# A helical minibinder against a ubiquitin-like domain

A loop proline, flanked by glycine and asparagine, marked one edge of the binding site on the target, a ubiquitin-like domain-containing protein from Cyprininae. Nearby strands presented isoleucine, valine and arginine side chains. All structures and binding effects described here were computed, and none was measured.

Target sequence: MGKIMAFQVRVRVNKNEVKVLSVASSSEEFEKFTIGDLKTRALSFFPSVNDPDRLRVIFGPNELEDSQTFESCDIEHLSVLIIVLQVPGGRGTV

Starting sequence of the 84-residue binder: QKIKKVSKEKKKEALELLEKYMDSLSNEIVNEIYYDFFDLVKSKSKKEKLELFKELLKLMKKHLSKSQYEELKKAMEELYRSLQ

Predicted complex (target, then binder):
Amino acid sequence: MGKIMAFQVRVRVNKNEVKVLSVASSSEEFEKFTIGDLKTRALSFFPSVNDPDRLRVIFGPNELEDSQTFESCDIEHLSVLIIVLQVPGGRGTV
Amino acid sequence: QKIKKVSKEKKKEALELLEKYMDSLSNEIVNEIYYDFFDLVKSKSKKEKLELFKELLKLMKKHLSKSQYEELKKAMEELYRSLQ
């Protein structure tokens, strides 16, 4: 039997690709993790992107804001989060 | 009241249909639809909301089959009314 050594989320980076992100080793740390923290961690999945503000995080029917905690969003171990990237040609992008 | 719950339900319905049909779309189009969808939902301007709604339907019509579009359009119209 294994014990859970890390609290994780699944991050959908496009329609076909899901990556697993290890977030914390305790539930207390996991619950306090913010969406801003998530965006910073997720930058490694987008090698051409250096600015986390280009990412939007979606959980269920809701876009989440950087200051929200995983606890306040009801994000749990292995929850699926969708990341949407602001691309060139959008508003304010050149 | 009931109005806020109806809007939440209509968002879920529209997103479920989008998820159902997105396998036939390119990653770029899926990303664009998601981005514009949440711009529509969070917009506070009635004029901006209408403009975004029209552009989003145009984008969906261009890339989905006729039957997929008609089904998603109905869900989007219900959502749009609920955001008013």
């Amino acid at each position: 039997m294994g014990k859970i050594m890390a609290f994780q989320v699944r991050v959908r980076v496009n329609k076909n690709e899901v990556k697993v992100l290890s977030v914390a080793s305790s539930s207390e740390e996991f619950e306090k993790f913010t969406i801003g923290d998530l965006k910073t961690r997720a930058l490694s999945f987008f090698p051409s992107v250096n600015d986390p503000d280009r990412l939007r995080v979606i959980f269920g029917p809701n876009e989440l804001e950087d200051s929200q905690t995983f606890e306040s969003c009801d994000i749990e171990h292995l929850s699926v989060l969708i990341i949407v990237l602001q691309v060139p040609g959008g508003r304010g992008t050149v | 009241q009931k109005i806020k719950k109806v809007s939440k339900e209509k968002k879920k319905e529209a997103l479920e249909l989008l998820e159902k049909y997105m396998d036939s779309l390119s990653n770029e189009i899926v990303n664009e639809i998601y981005y514009d969808f949440f711009d529509l939902v969070k917009s506070k301007s009635k004029k901006e909301k209408l403009e975004l709604f029209k552009e989003l339907l145009k984008l969906m019509k261009k890339h989905l089959s006729k039957s997929q579009y008609e089904e998603l359009k109905k869900a989007m119209e219900e959502l749009y009314r609920s955001l008013q």

Initially, the binder's first helix lay against target Pro61, Arg12 and Lys15. From the second helix, binder Tyr34, Tyr35 and Phe38 together covered target Ile58, Ile82 and Val84, while binder Asp39 paired with target Arg56 and Arg91. All substitutions were made in the binder, and each variant was compared with the working design, the best up to that point.

## The second helix and the target's strands

With leucine in place of Lys12, glutamate in place of Val30 and asparagine in place of Tyr35, predicted affinity was much higher. Leu12 still rested on target Pro61. Whereas Val30 had grazed target Lys15, Glu30 formed a salt bridge with target Arg12, which lost its pairing with binder Glu19. Tyr35 had lain against target Arg56, Val84 and Gln86; the smaller Asn35 kept a backbone hydrogen bond to Arg56 and added side-chain bonds to that arginine and the target's Leu85 backbone. These polar contacts plausibly helped, although no substitution was isolated. This variant became the working design.

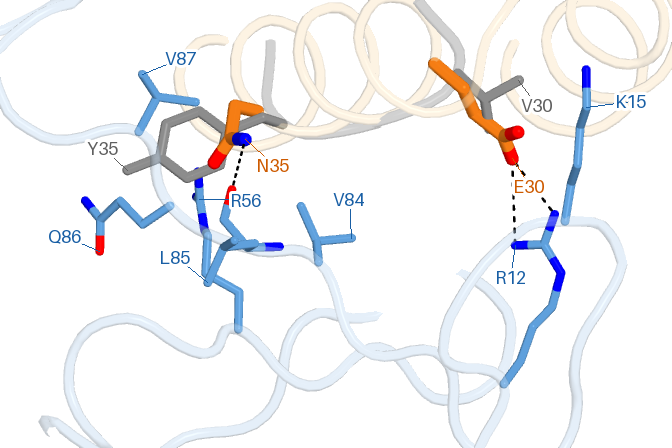
Asparagine in place of Tyr35 and glutamate in place of Val30 near target Arg12, Arg56 and Leu85, with old side chains gray, new ones orange and target residues blue. These views use one predicted model apiece and draw its polar contacts as dashes; only those that persist from model to model count as bonds in the text.

Methionine in place of Leu25 with tyrosine in place of Asn31 was predicted to be neutral and was not kept. Met25 lost the backbone hydrogen bond to target Lys15. Tyr31 traded a bond to the backbone of target Leu85 for one to that of Val13 and leaned on Val84 and Leu85, perhaps an even exchange.

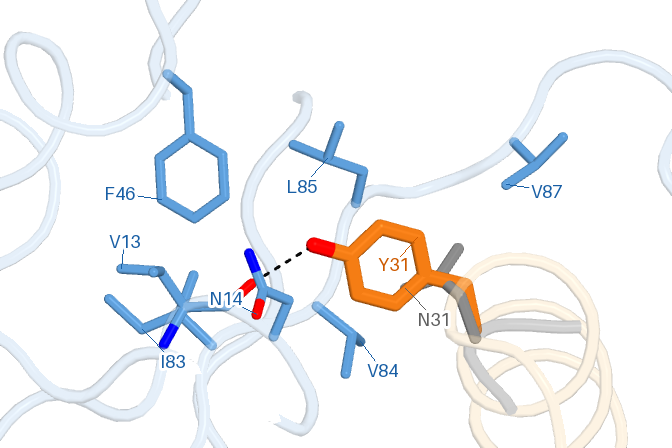
Tyrosine in place of Asn31, near target Val13, Val84 and Leu85.

Tyrosine in place of Phe38 was predicted to bind far worse. Phenylalanine had contacted target Ile58, Pro61 and Glu63, but tyrosine retained only Ile58, and binder Asn27 lost its hydrogen bond to the backbone of target Lys15. The added hydroxyl may have prevented the ring from seating fully.

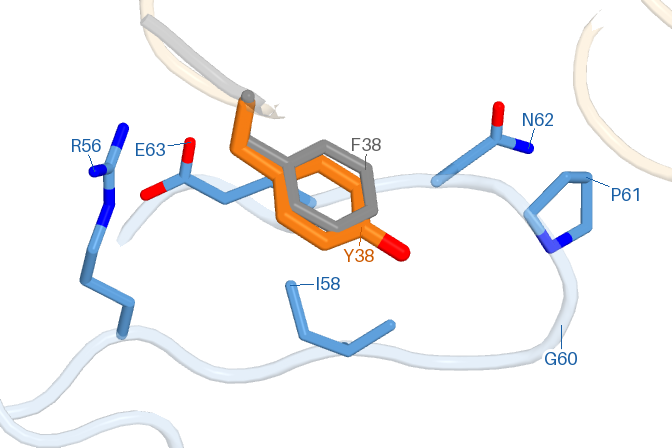
Tyrosine in place of Phe38, near target Ile58, Pro61 and Glu63.

Threonine in place of Asp36 with tryptophan in place of Asp39 was predicted to be strongly deleterious. Asp36 had made no persistent contact, whereas Asp39 had formed a salt bridge with target Arg56. Losing that charge pair was a possible cause, but the variant could not be placed reliably on the target.

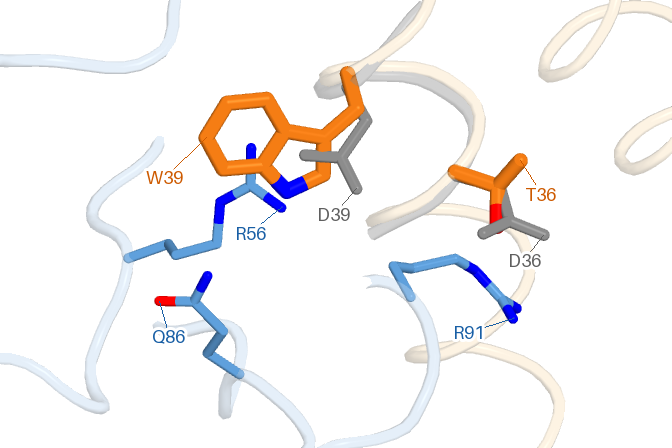
Tryptophan in place of Asp39 and threonine in place of Asp36, overlaid on the earlier pose near target Arg56 and Arg91.

Predicted affinity was essentially unchanged with glutamate in place of Lys5, valine in place of Leu15 and tyrosine in place of Asp36. Position 5 stayed out of contact, Val15 preserved leucine's nonpolar contact with target Pro61, and Tyr36 newly reached target Arg91. None was carried forward.

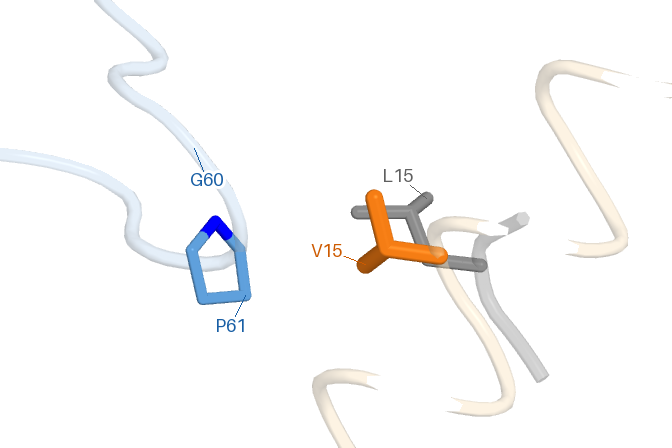
Valine in place of Leu15, beside target Gly60 and Pro61.

## Around target Arg12, Lys15 and Leu85

A variant with methionine in place of Leu25, aspartate in place of Glu30 and tryptophan in place of Tyr34 was predicted to bind much worse. The original residues had engaged target Lys15, Arg12 and Val84, respectively. A shorter acid or a bulkier ring might have fitted poorly, but the modelled complex was too uncertain to tell.

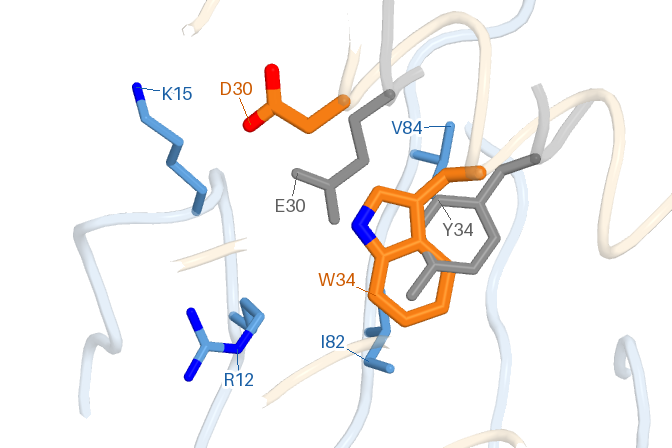
Tryptophan in place of Tyr34 and aspartate in place of Glu30, near target Arg12 and Val84.

Alanine in place of Met22 was predicted to be beneficial and entered the working design. Methionine had only brushed target Lys15, whereas alanine sat against it and formed a backbone hydrogen bond, as binder Asp23 lost its own. The smaller side chain probably let the end of the helix settle against the lysine. Binder Lys8 also gained contact with target Pro61.

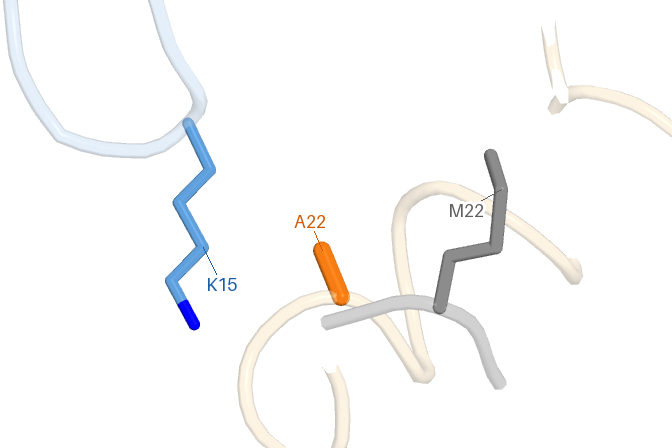
Alanine in place of Met22, beside target Lys15.

With proline in place of Asn31, predicted affinity was far lower. The hydrogen bond and packing with target Leu85 gave way to marginal contact with Val84. Proline cannot donate a hydrogen bond and tends to distort helices, and either property could have contributed.

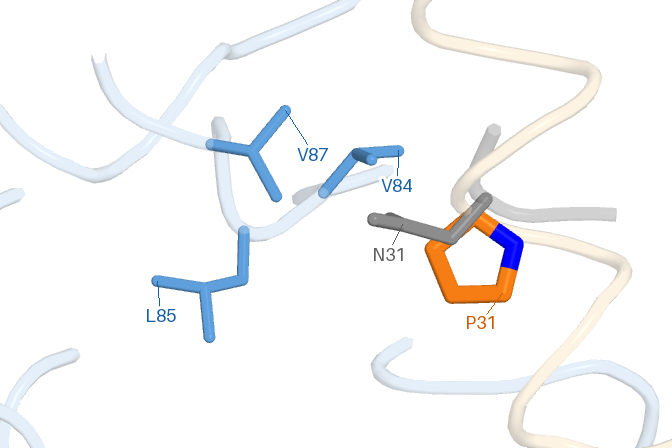
Proline in place of Asn31, near target Val84, Leu85 and Val87.

Asparagine in place of Glu55 was predicted to be neutral and was set aside. Neither residue at this third-helix position engaged the target steadily. Elsewhere, binder Lys42 gained a salt bridge with target Glu63, while binder Ala22 lost its bond to target Lys15.

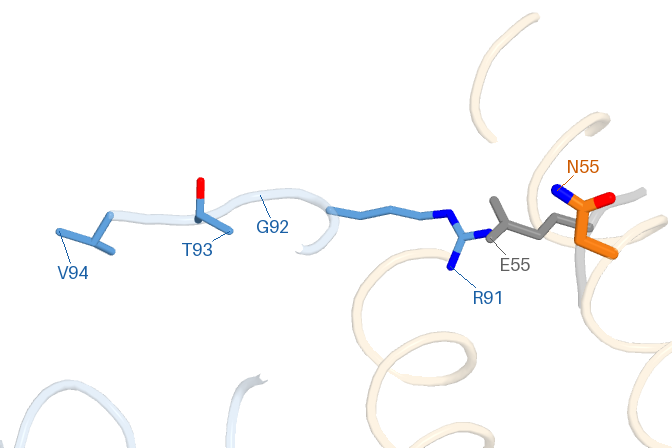
Asparagine in place of Glu55, with target Arg91 through Val94.

Proline in place of Glu19 with glutamate in place of Asn35 was predicted to be highly deleterious, and no dependable binding geometry emerged. Glu19 had lacked a stable contact, but Asn35 had bridged target Arg56 and Leu85. Disruption of that bridge, or of the first helix by proline, may have been responsible.

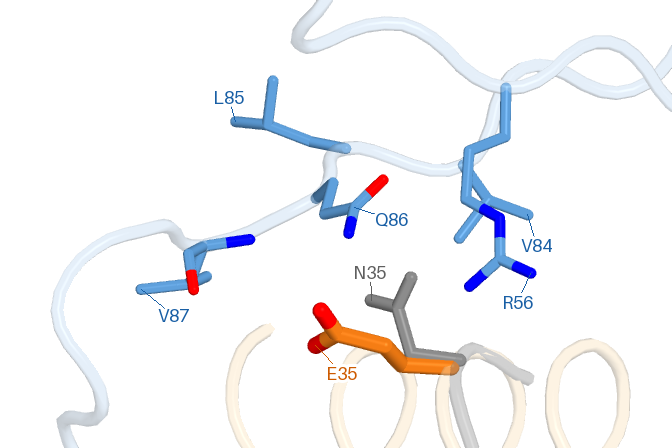
Glutamate in place of Asn35, overlaid on the earlier pose near target Arg56 and Leu85.

## The target's Pro61 loop

Predicted affinity was higher with glutamine in place of Lys8 and leucine in place of Glu19, and both joined the working design. Position 8 exchanged contact with target Pro61 for a hydrogen bond to Asn62. Position 19, previously unengaged, now lay against target Arg12 and Ile82, whose aliphatic portions plausibly suited leucine. The gain could not be apportioned, and it came despite binder Leu12 leaving target Pro61 and binder Ala22 losing its backbone bond.

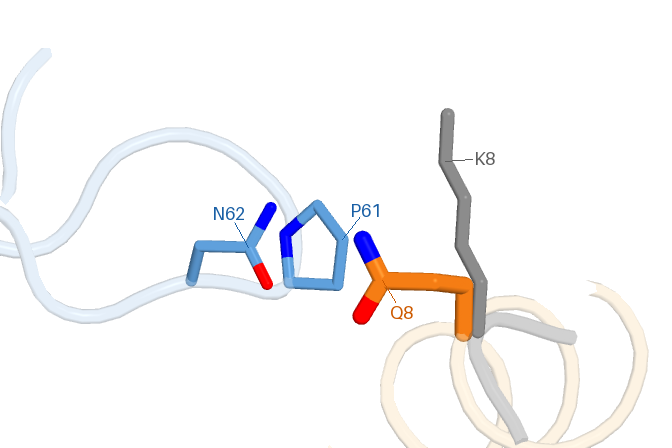
Glutamine in place of Lys8, beside target Pro61 and Asn62.

On this background, tyrosine in place of Phe38 was predicted to bind worse. The ring kept target Ile58 and gained a hydrogen bond to the Pro61 backbone, but withdrew from Asn62 and Glu63. Binder Leu15 and Asn27 also lost contacts, so the new bond apparently did not repay the disturbance.

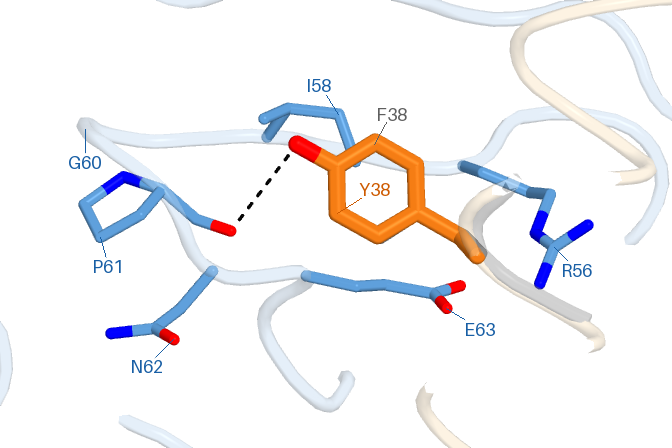
Tyrosine in place of Phe38, near target Ile58, Pro61 and Asn62.

Combining aspartate in place of Asn31, tyrosine in place of Phe38 and lysine in place of Arg81 gave much lower predicted affinity. Tyr38 behaved as in the preceding variant, and position 81 stayed off the interface. Asp31, lacking an amide donor, lost the bond to the backbone of target Leu85, which may explain why the decline exceeded that with tyrosine alone.

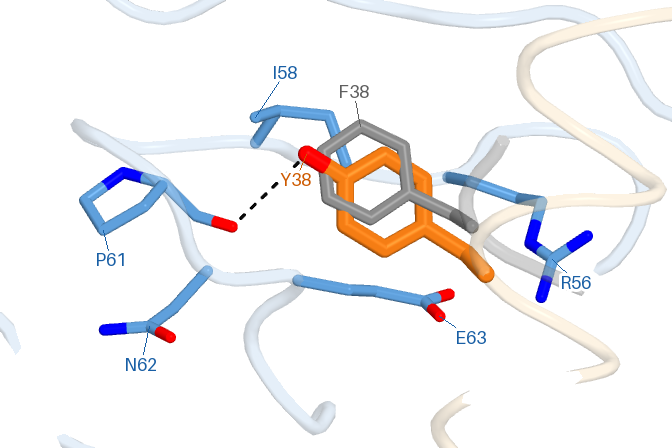
Tyrosine in place of Phe38, with target Arg56, Ile58 and Pro61.

## The binding face and its supporting scaffold

Methionine in place of Leu25, on its own, was predicted to be neutral and was not adopted. The hydrogen bond to target Lys15 persisted here; because it came from the binder's backbone, the side chain presumably mattered little.

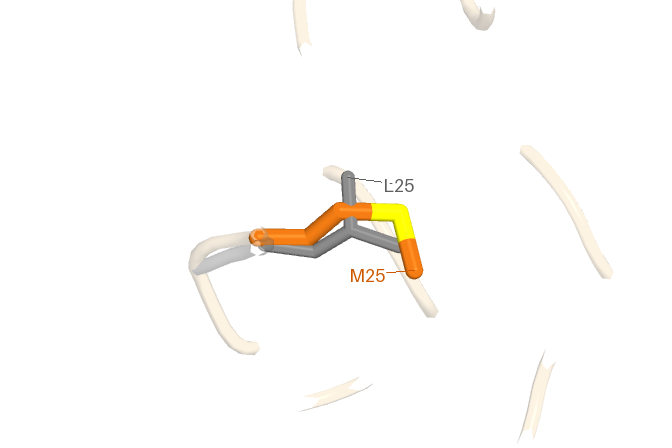
Methionine in place of Leu25, with no target residue close enough to draw.

Alanine in place of Ile33 was predicted to bind far worse. Neither residue held a target contact, yet binder Leu19, Asn27 and Phe38 lost interactions with target Arg12, Lys15 and Glu63, respectively. The isoleucine may have braced the binding helices from within.

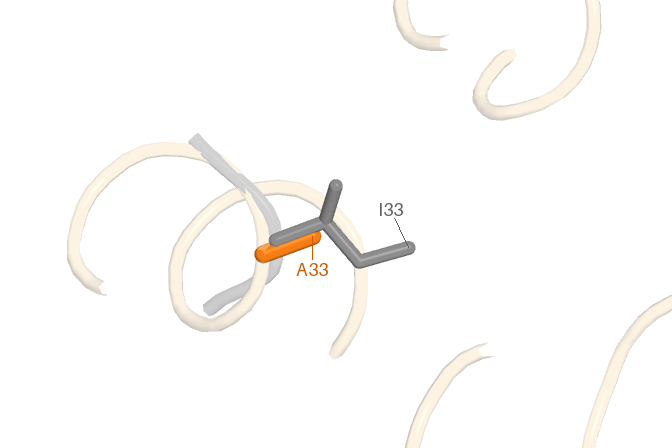
Alanine in place of Ile33, with no target residue in range.

With leucine in place of Val6, predicted affinity was much lower. Position 6 had no lasting target contact in either form. Binder Lys11, Leu19 and Phe38 lost some packing, while binder Asp23 and Asp36 gained polar contacts. Direct contacts did not explain so large an effect, which might have reflected a shifted first helix.

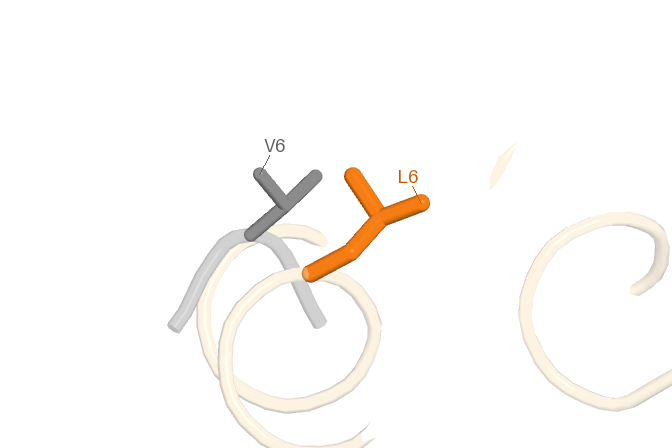
Leucine in place of Val6, with no target residue nearby.

Phenylalanine in place of both Lys2 and Tyr34 left predicted affinity about level, and the working design stood. Position 2 remained unengaged, and Phe34 covered target Val84 as tyrosine had, suggesting that the hydroxyl was dispensable. Binder Lys11, Leu15 and Asn27 lost contacts without evident cost.

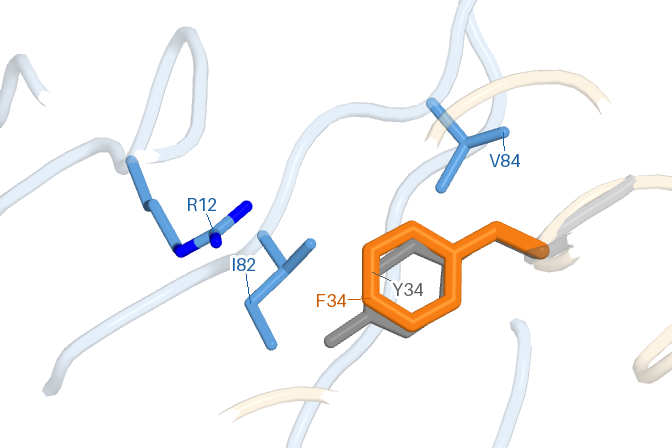
Phenylalanine in place of Tyr34, near target Arg12, Ile82 and Val84.

Phenylalanine in place of Tyr34 with tyrosine in place of Phe38 was predicted to be deleterious. Phe34 still met target Val84, but Tyr38 kept only target Ile58, losing Asn62 and Glu63, and binder Leu15 left target Pro61. The earlier variants pointed to Tyr38 as the likelier cause.

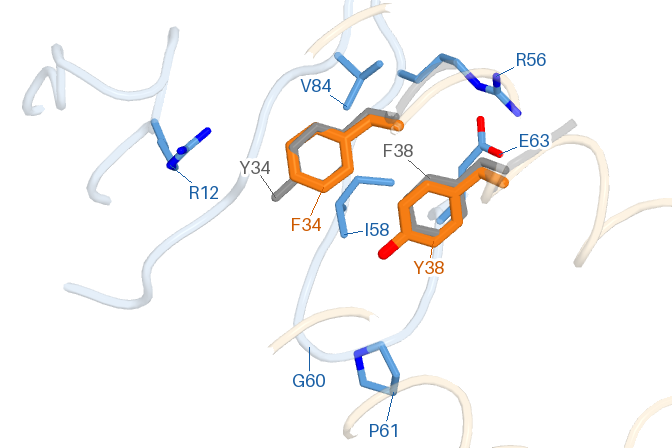
Tyrosine in place of Phe38 and phenylalanine in place of Tyr34, near target Ile58, Pro61 and Val84.

Asparagine in place of His63 was predicted to bind about equally well and was not retained. This third-helix position had no stable target contact before or after, although binder Leu12 returned to target Pro61.

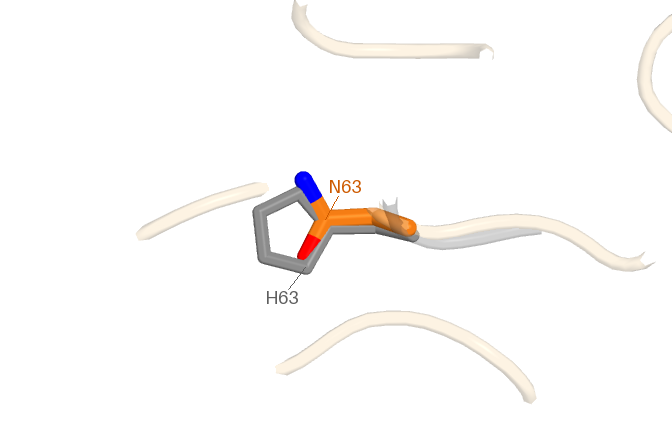
Asparagine in place of His63, with no target residue close enough to show.

## The interface as a whole

The best design carried Gln8, Leu12, Leu19, Ala22, Glu30 and Asn35. It was predicted to bind far better than the starting design, and its interface was modelled with confidence.

Final sequence: QKIKKVSQEKKLEALELLLKYADSLSNEIENEIYNDFFDLVKSKSKKEKLELFKELLKLMKKHLSKSQYEELKKAMEELYRSLQ

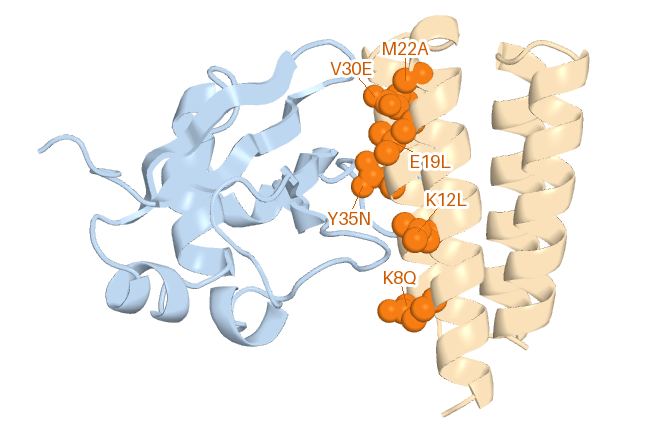
The final complex, with the target pale blue, the binder pale orange and side chains that differ from the start as orange spheres.

The predictions favored an interface carried by the binder's second helix, with phenylalanine at 38 against target Ile58 and the adjoining loop, and tyrosine or phenylalanine at 34 over target Val84. Binder Glu30 and Asp39 supplied acids for target Arg12 and Arg56, while binder Asn31 and Asn35 donated hydrogen bonds to the target's Leu85 backbone. Tyrosine, also a donor, appeared tolerable at 31. On the first helix, the preferred design had a small residue at 22 beside target Lys15, leucine at 19 against target Ile82 and glutamine at 8 reaching target Asn62. The preferences at binder positions 8, 19, 30, 34, 35 and 39 rested on combined substitutions only.

The predictions most clearly disfavored tyrosine at binder position 38, proline at 31, alanine at 33 and leucine at 6, the latter two despite lying outside the contact surface. Less certainly, they argued against proline at 19, aspartate at 30 or 31, glutamate at 35 and tryptophan at 34 or 39.